User: The target is the protein IsiD, from Cyanophyceae.

Target sequence: MTASITPERLAAFDEAMAAELARRLEEDDYPSPFDGLTDWHLMRALAIHRPELARPYVHLVDQEPFDED

Starting nanobody, numbered sequentially along the chain: QVQLQESGGGLVQAGGSLRLSCAASGRTSRTRAMGWFRQAPGKEREFVAAIKLKRGITYDADSVKGRFAISRDNAKNTVYLQMNSLKPEDTAVYYCAALVGYYFTTSEGAYAYWGQGTQVTVSS

Expert: Every structure and outcome here comes from prediction, and none from measured affinity.

User: The first step is Lys52→Ile/Tyr102→Asp, in the nanobody's CDR2 and CDR3 loops. What do the old residues touch?

Expert: That is unknown, since the model cannot place the starting design reliably. The variant ranks lower, so the start remains the baseline. Its placement is also uncertain, and neither substitution can be singled out.

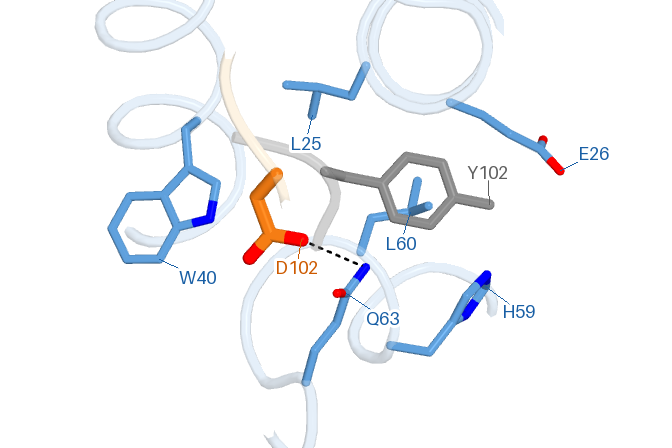
Tyr102→Asp near target Leu25, Glu26, Trp40 and Leu60, with the old side chain gray, the new one orange and target residues blue. Here and below, any dashes link polar atoms that lie close in one sampled model; the text follows the consensus of the predictions, so the two can differ.

User: What about Lys54→Ile/Arg55→Gly in CDR2?

Expert: Neither old residue has known partners yet. The pair is predicted to impair binding and is dropped. It removes positive charge, which may matter against this acidic target, but no dependable pose supports that idea.

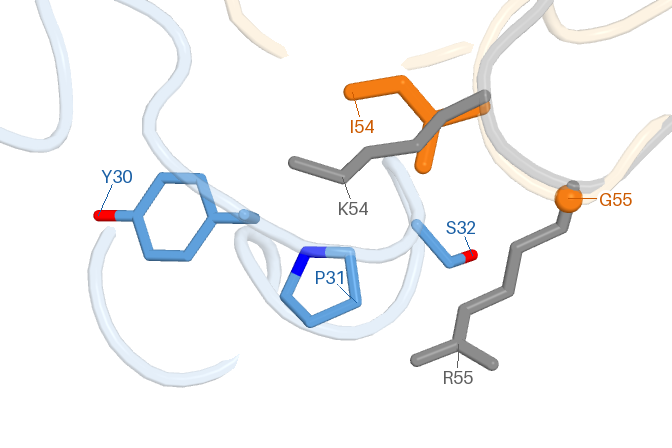
Lys54→Ile/Arg55→Gly near target Tyr30, Pro31 and Ser32, with the old binder laid onto the new pose.

User: And Val100→Arg in CDR3?

Expert: The valine's contacts are likewise unknown. This is a poorer predicted binder, still without a reliable placement, so added positive charge is not automatically useful. The baseline stays.

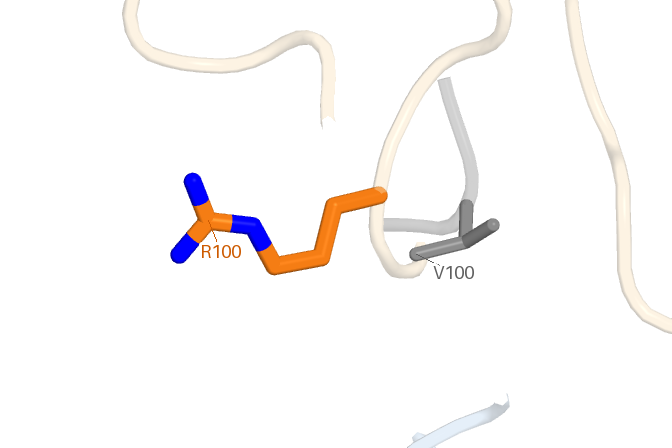
Val100→Arg, with the old binder laid onto the new pose and no target residue close enough to draw.

User: Next is Thr31→Ile in CDR1, where the threonine has no established partner.

Expert: It ranks higher and becomes the baseline. The model now places the nanobody on the target, yet Ile31 makes no consistent contact with it. The effect may be indirect, with the more hydrophobic side chain helping to shape CDR1.

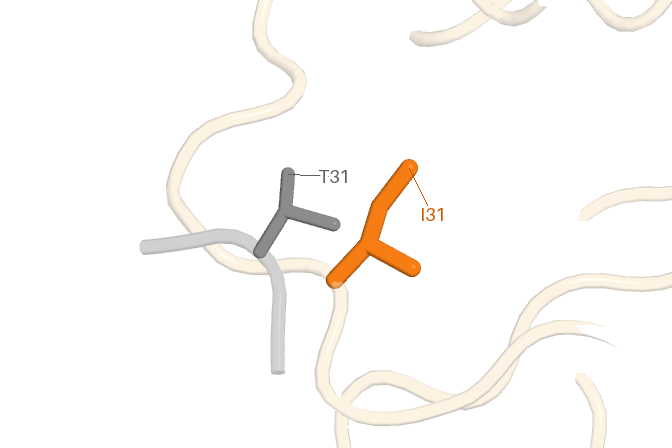
Thr31→Ile, with no target residue close enough to draw.

User: How does Val100→Arg fare on this baseline, where the valine has no regular contact with the target?

Expert: It is expected to be a weaker binder and is set aside. The arginine only grazes target Pro65 and Asp67, while binder Lys52 loses its hydrogen bond to the backbone of target Pro33. The long, charged side chain may disturb how the loops sit.

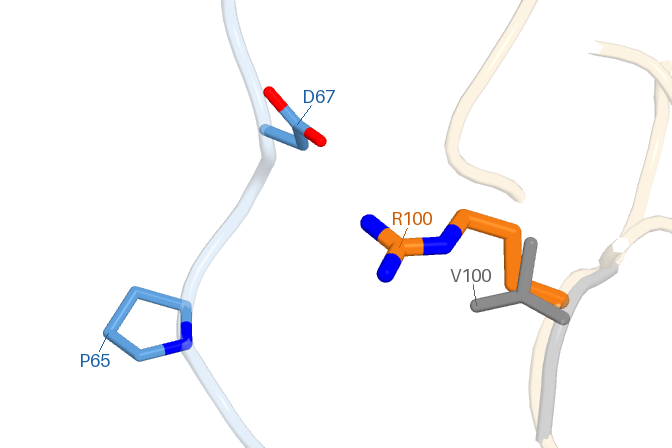
Val100→Arg beside target Pro65 and Asp67.

User: Binder Tyr102 rests against target Glu26 and Leu60. What does Tyr102→His do?

Expert: By the model, the variant is far less likely to bind, so the tyrosine stays. The pose becomes unreliable. Histidine's smaller, more polar ring probably cannot cover the same surface.

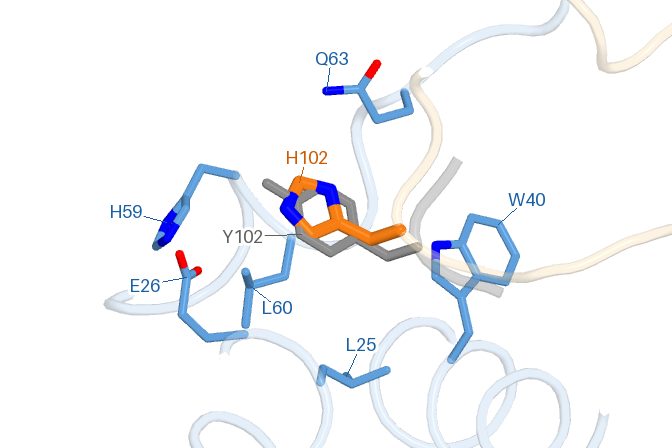
Tyr102→His among target Leu25, Glu26, Trp40 and Leu60.

User: In CDR1, Arg32 hydrogen-bonds to the backbone of target Leu25 and Glu26. What happens with Arg32→Lys?

Expert: The substitution is predicted to improve binding and is carried forward. Lys32 has no lasting target contact, but binder Tyr102 gains contact with target Leu25, and binder Ala110 with target Phe66. A small resettling of the interface may outweigh the lost hydrogen bonds.

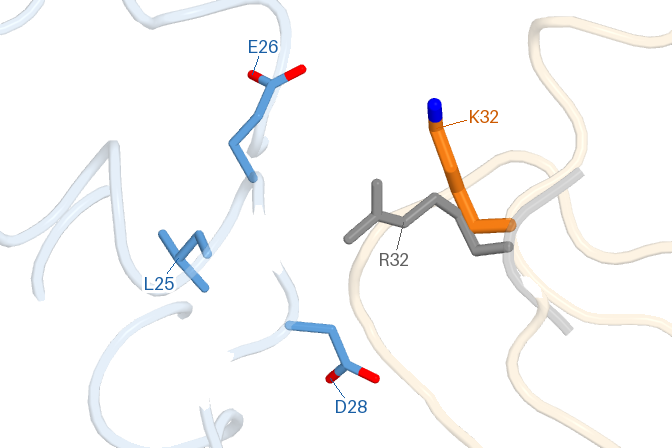
Arg32→Lys near target Leu25, Glu26 and Asp28.

User: Tyr102 now lies against target Leu25, Glu26 and Leu60. How about Tyr102→Leu?

Expert: It ranks far lower and is not kept. Leucine retains Leu25 and Leu60 and forms a backbone hydrogen bond to target Gln63, but it loses Glu26 and the pose shifts. Hydrophobicity alone seems insufficient without the reach of the tyrosine ring.

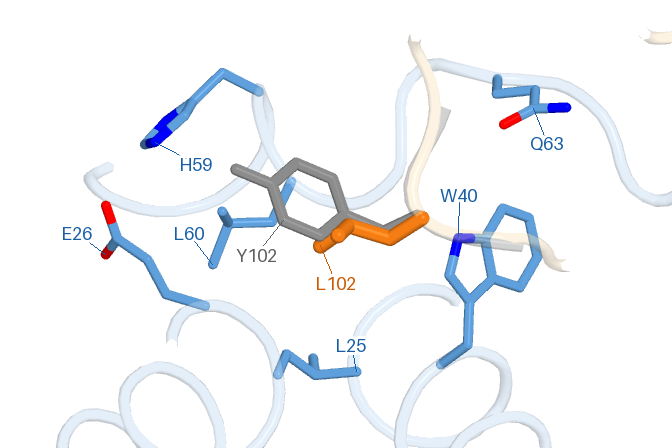
Tyr102→Leu among target Leu25, Glu26, Leu60 and Gln63.

User: Binder Val100 sits against target Glu64 in this baseline. What of Val100→Ser?

Expert: The result is a much poorer predicted binder, with no trustworthy pose, so valine remains. Since both arginine and serine rank below it, a compact hydrophobic side chain may be needed to support CDR3.

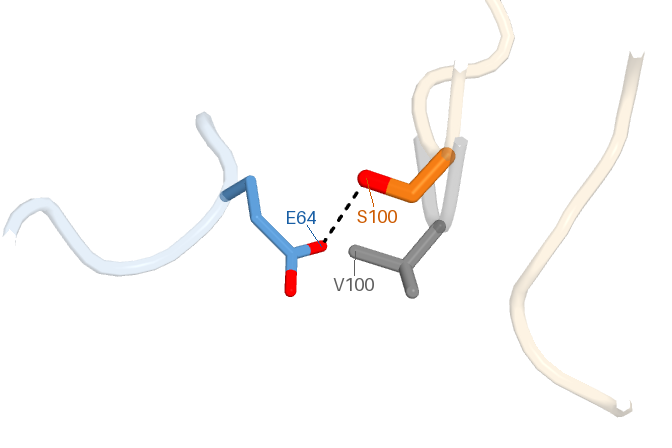
Val100→Ser beside target Glu64.

User: And Thr58→Ser in CDR2, where the threonine just brushes target Pro33?

Expert: That ranks lower, leaving the baseline unchanged. Serine brushes Pro33 too, so the contacts do not explain the difference. Threonine's branched side chain may suit the local backbone better.

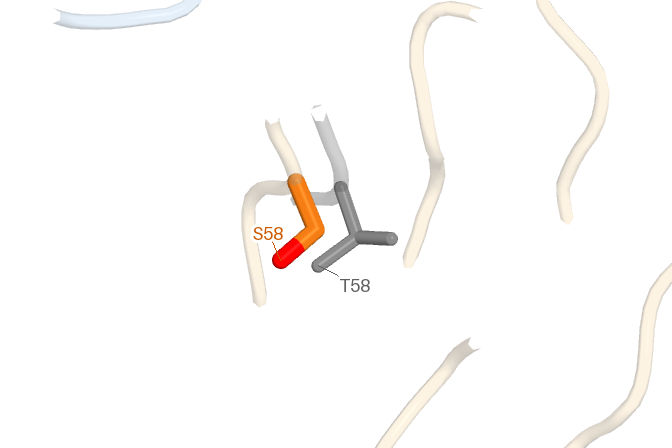
Thr58→Ser, with no target residue close enough to draw.

User: Its neighbor Ile57 contacts target Ser32 and Pro33. What does Ile57→Leu give?

Expert: An expected stronger binder, which becomes the baseline. Leucine keeps those partners and adds target Pro31, while the backbone of binder Tyr102 gains a hydrogen bond to target Gln63. Branching farther from the backbone may fit this proline-rich loop better.

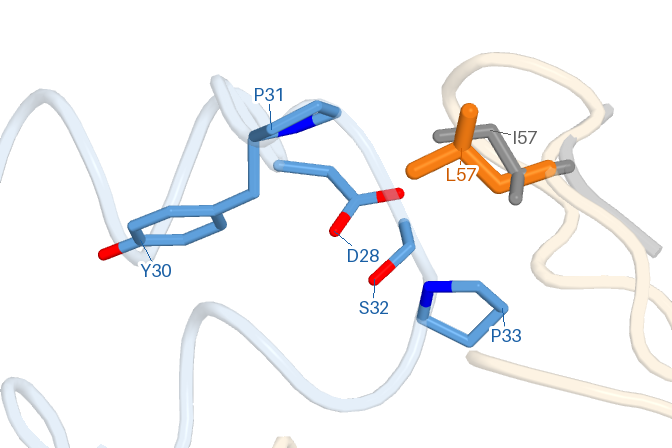
Ile57→Leu beside target Pro31, Ser32 and Pro33.

User: The next step is Arg55→His/Tyr103→Arg. What do the old residues do?

Expert: Arg55 lies against target Asp28 and hydrogen-bonds to its backbone. Tyr103, in CDR3, contacts target Leu37, Trp40, His41 and Gln63, with a backbone hydrogen bond to Gln63. The pair is predicted to impair binding and is dropped.

His55 stays against Asp28 but bonds to the backbone of target Glu27 instead. Arg103 keeps only Trp40, and binder Tyr102 loses its bond to Gln63. Replacing a ring with a charge on a largely hydrophobic patch is a plausible cause, though the substitutions are not separated.

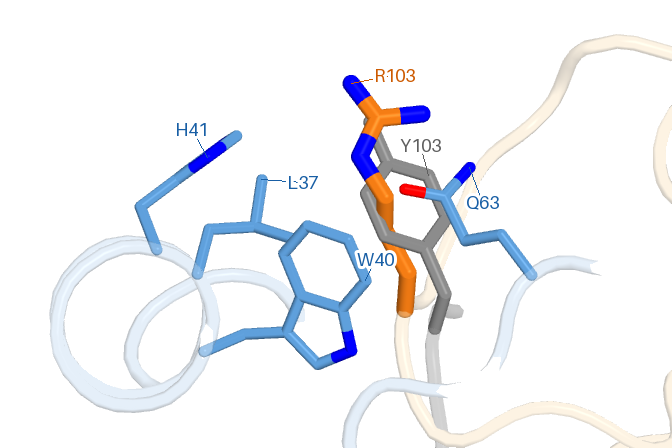
Tyr103→Arg near target Leu37, Trp40, His41 and Gln63.

User: In CDR3, Phe104 rests on target Pro33 and Phe34, and Thr105 lightly touches target Phe34 and Glu68. What about Phe104→Leu/Thr105→Asp?

Expert: The model finds this variant much less likely to bind, and the baseline holds. No reliable pose remains. Losing the ring could matter, as could putting a negative charge near Glu68, and this step cannot distinguish them.

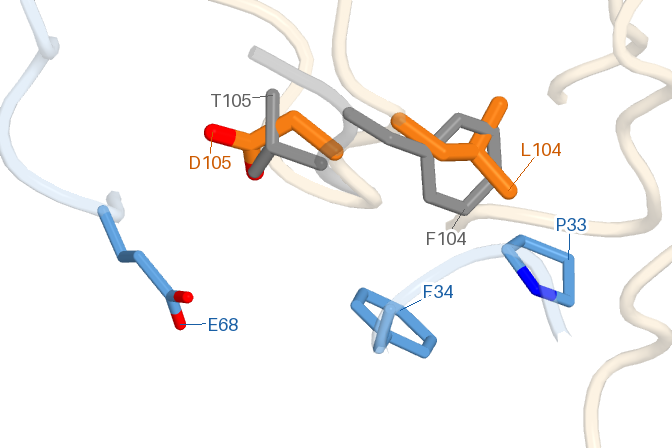
Phe104→Leu/Thr105→Asp near target Pro33, Phe34 and Glu68, with the variant laid onto the earlier design's pose.

User: Tyr111, also in CDR3, makes no consistent target contact. How does Tyr111→Phe do?

Expert: It ranks far lower, so tyrosine is retained. The model can no longer place the nanobody with confidence, which target contacts do not explain. The missing hydroxyl may help hold CDR3 in shape from within the nanobody.

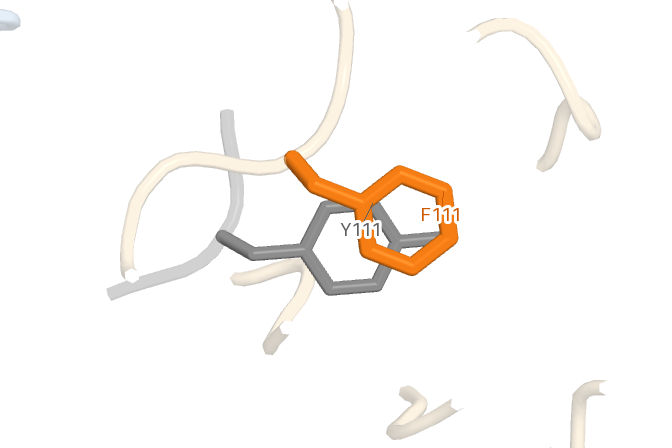
Tyr111→Phe, with no target residue close enough to draw.

User: Now Lys32→Arg/Gly101→Leu. The lysine has no regular partner, and the glycine, in CDR3, grazes target Gln63.

Expert: Together they make a better predicted binder, and both enter the baseline. Arg32 regains its hydrogen bonds to the backbone of target Leu25 and Glu26, while Leu101 still only grazes Gln63. Binder Arg55 gains contact with target Asp29 but loses its bond to the Asp28 backbone. Binder Thr106 meets target Phe34, while binder Leu57 and Tyr102 let go of target Pro31 and Leu25, respectively.

Leucine may stiffen CDR3 into a shape that works with the arginine, but it is not tested alone, so neither substitution gets the credit.

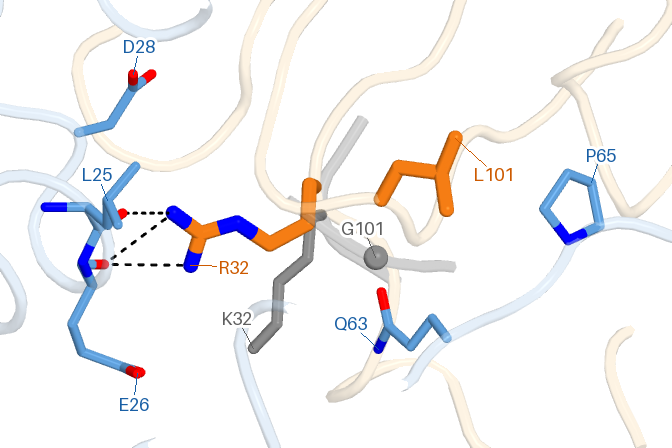
Lys32→Arg/Gly101→Leu near target Leu25, Glu26 and Gln63.

User: Binder Leu57 now contacts target Ser32 and Pro33. What follows from Leu57→Tyr?

Expert: A much weaker binder is expected, and leucine stays. Tyrosine only skims target Tyr30, Pro31 and Pro33, although binder Arg55 gains a hydrogen bond to the backbone of target Glu27. The ring is probably too bulky to nestle against this loop as isoleucine and leucine do.

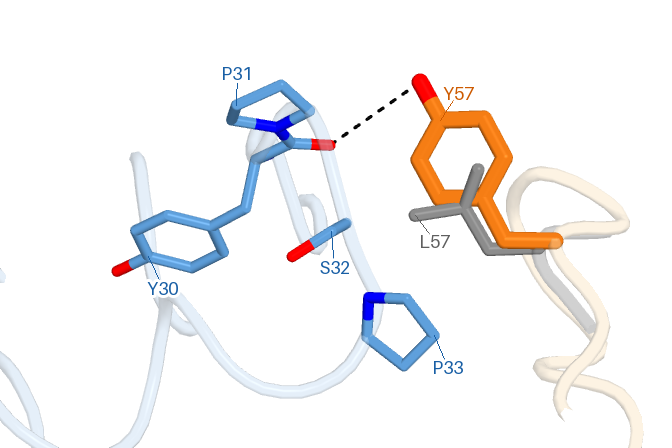
Leu57→Tyr near target Tyr30, Pro31, Ser32 and Pro33.

User: And Tyr102→Val, with the tyrosine against target Glu26 and Leu60?

Expert: It ranks lower and is not adopted. Valine contacts target Leu25, Trp40 and Leu60 but misses Glu26. Binder Lys54 trades its salt bridge with target Glu27 for a hydrogen bond to the Glu26 backbone. Like aspartate, histidine and leucine, valine may be too short to span the site as tyrosine does.

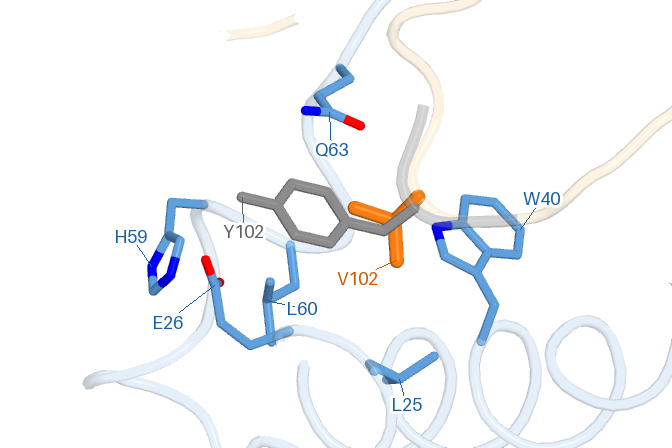
Tyr102→Val among target Leu25, Glu26, Trp40 and Leu60.

User: What about Thr58→Phe/Phe104→Leu? Thr58 brushes target Pro33, and Phe104 covers target Pro33 and Phe34.

Expert: The pair is predicted to impair binding greatly, so the baseline stands. Both new residues keep the old partners. However, binder Lys52 loses its contact and backbone hydrogen bond with Pro33, and binder Arg32 loses its bond to target Leu25, while binder Arg55 gains one to the backbone of target Asp28. Either substitution might be shifting the fit.

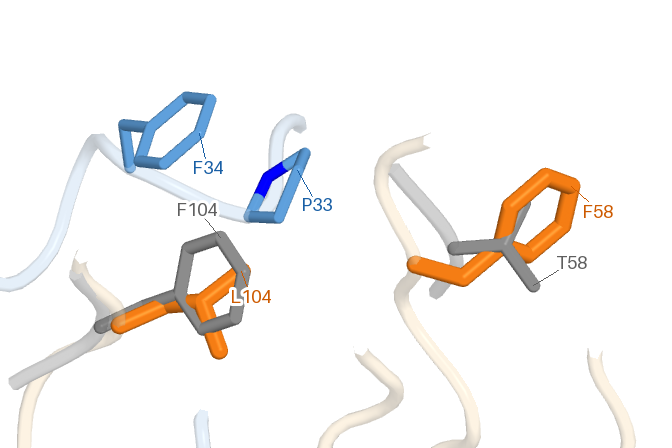
Thr58→Phe/Phe104→Leu near target Pro33 and Phe34.

User: And Phe104→Leu alone, at the same Pro33 and Phe34 patch?

Expert: It ranks far lower and is dropped. Leucine still touches both residues, but the hydrogen bonds from binder Arg32 to target Leu25 and binder Lys52 to target Pro33 again disappear, and the Arg55 bond to Asp28 again forms. This substitution could therefore account for the large losses in both pairs containing it. A flat aromatic ring against proline and phenylalanine probably seats the nanobody in a way leucine cannot.

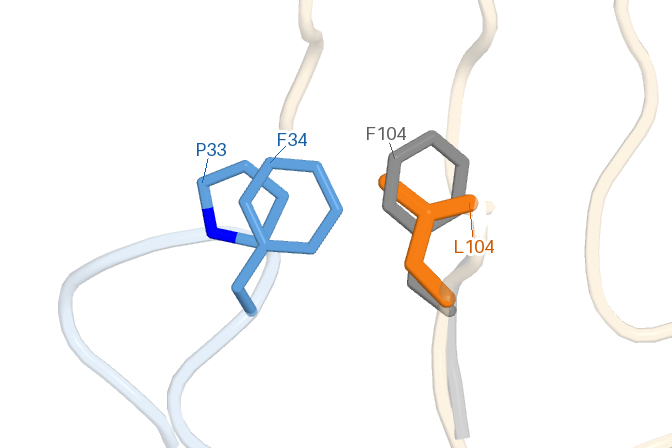
Phe104→Leu beside target Pro33 and Phe34.

User: Which design comes out best overall?

Expert: The one carrying Thr31→Ile/Ile57→Leu/Gly101→Leu, with Arg32 restored. It ranks far higher than the start and has a confidently predicted interface.

Final sequence: QVQLQESGGGLVQAGGSLRLSCAASGRTSRIRAMGWFRQAPGKEREFVAAIKLKRGLTYDADSVKGRFAISRDNAKNTVYLQMNSLKPEDTAVYYCAALVLYYFTTSEGAYAYWGQGTQVTVSS

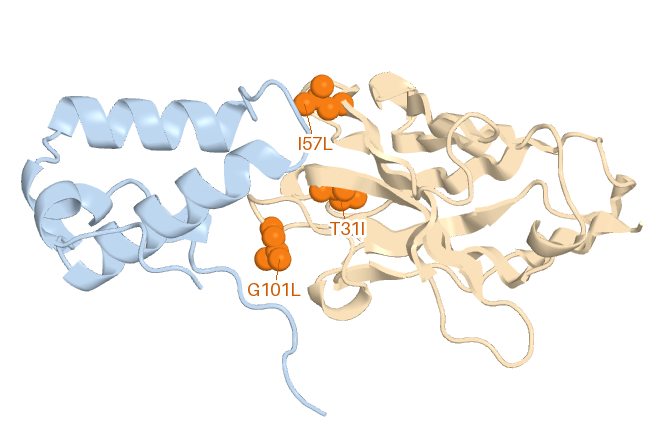
The whole final complex, with the target pale blue, the binder pale orange and side chains that differ from the start as orange spheres.

User: What does this target want from a binder?

Expert: The predictions favor an aromatic CDR3: Tyr102 against target Glu26 and Leu60, Tyr103 against Leu37 and Trp40, and Phe104 against Pro33 and Phe34. Binder Tyr59 and Thr106 add to that last patch, and a medium-sized aliphatic residue at binder position 57, preferably leucine, fits target Ser32 and Pro33.

In the final model, a basic CDR2 meets the target's acidic stretch. Binder Lys52, Lys54 and Arg55 form salt bridges with target Asp28, Glu27 and Asp29, respectively, though none is tested alone. Binder Arg32 bonds to the backbone of target Leu25 and Glu26, but lysine ranks higher there in an earlier background.

The predictions also favor Ile31, Thr58, Val100 and Tyr111, which touch the target little or not at all in most models and may shape the binder's loops. They argue against smaller side chains at 102, leucine at 104, a bulky ring at 57, polar or charged residues at 100, and removing the hydroxyl of Tyr111.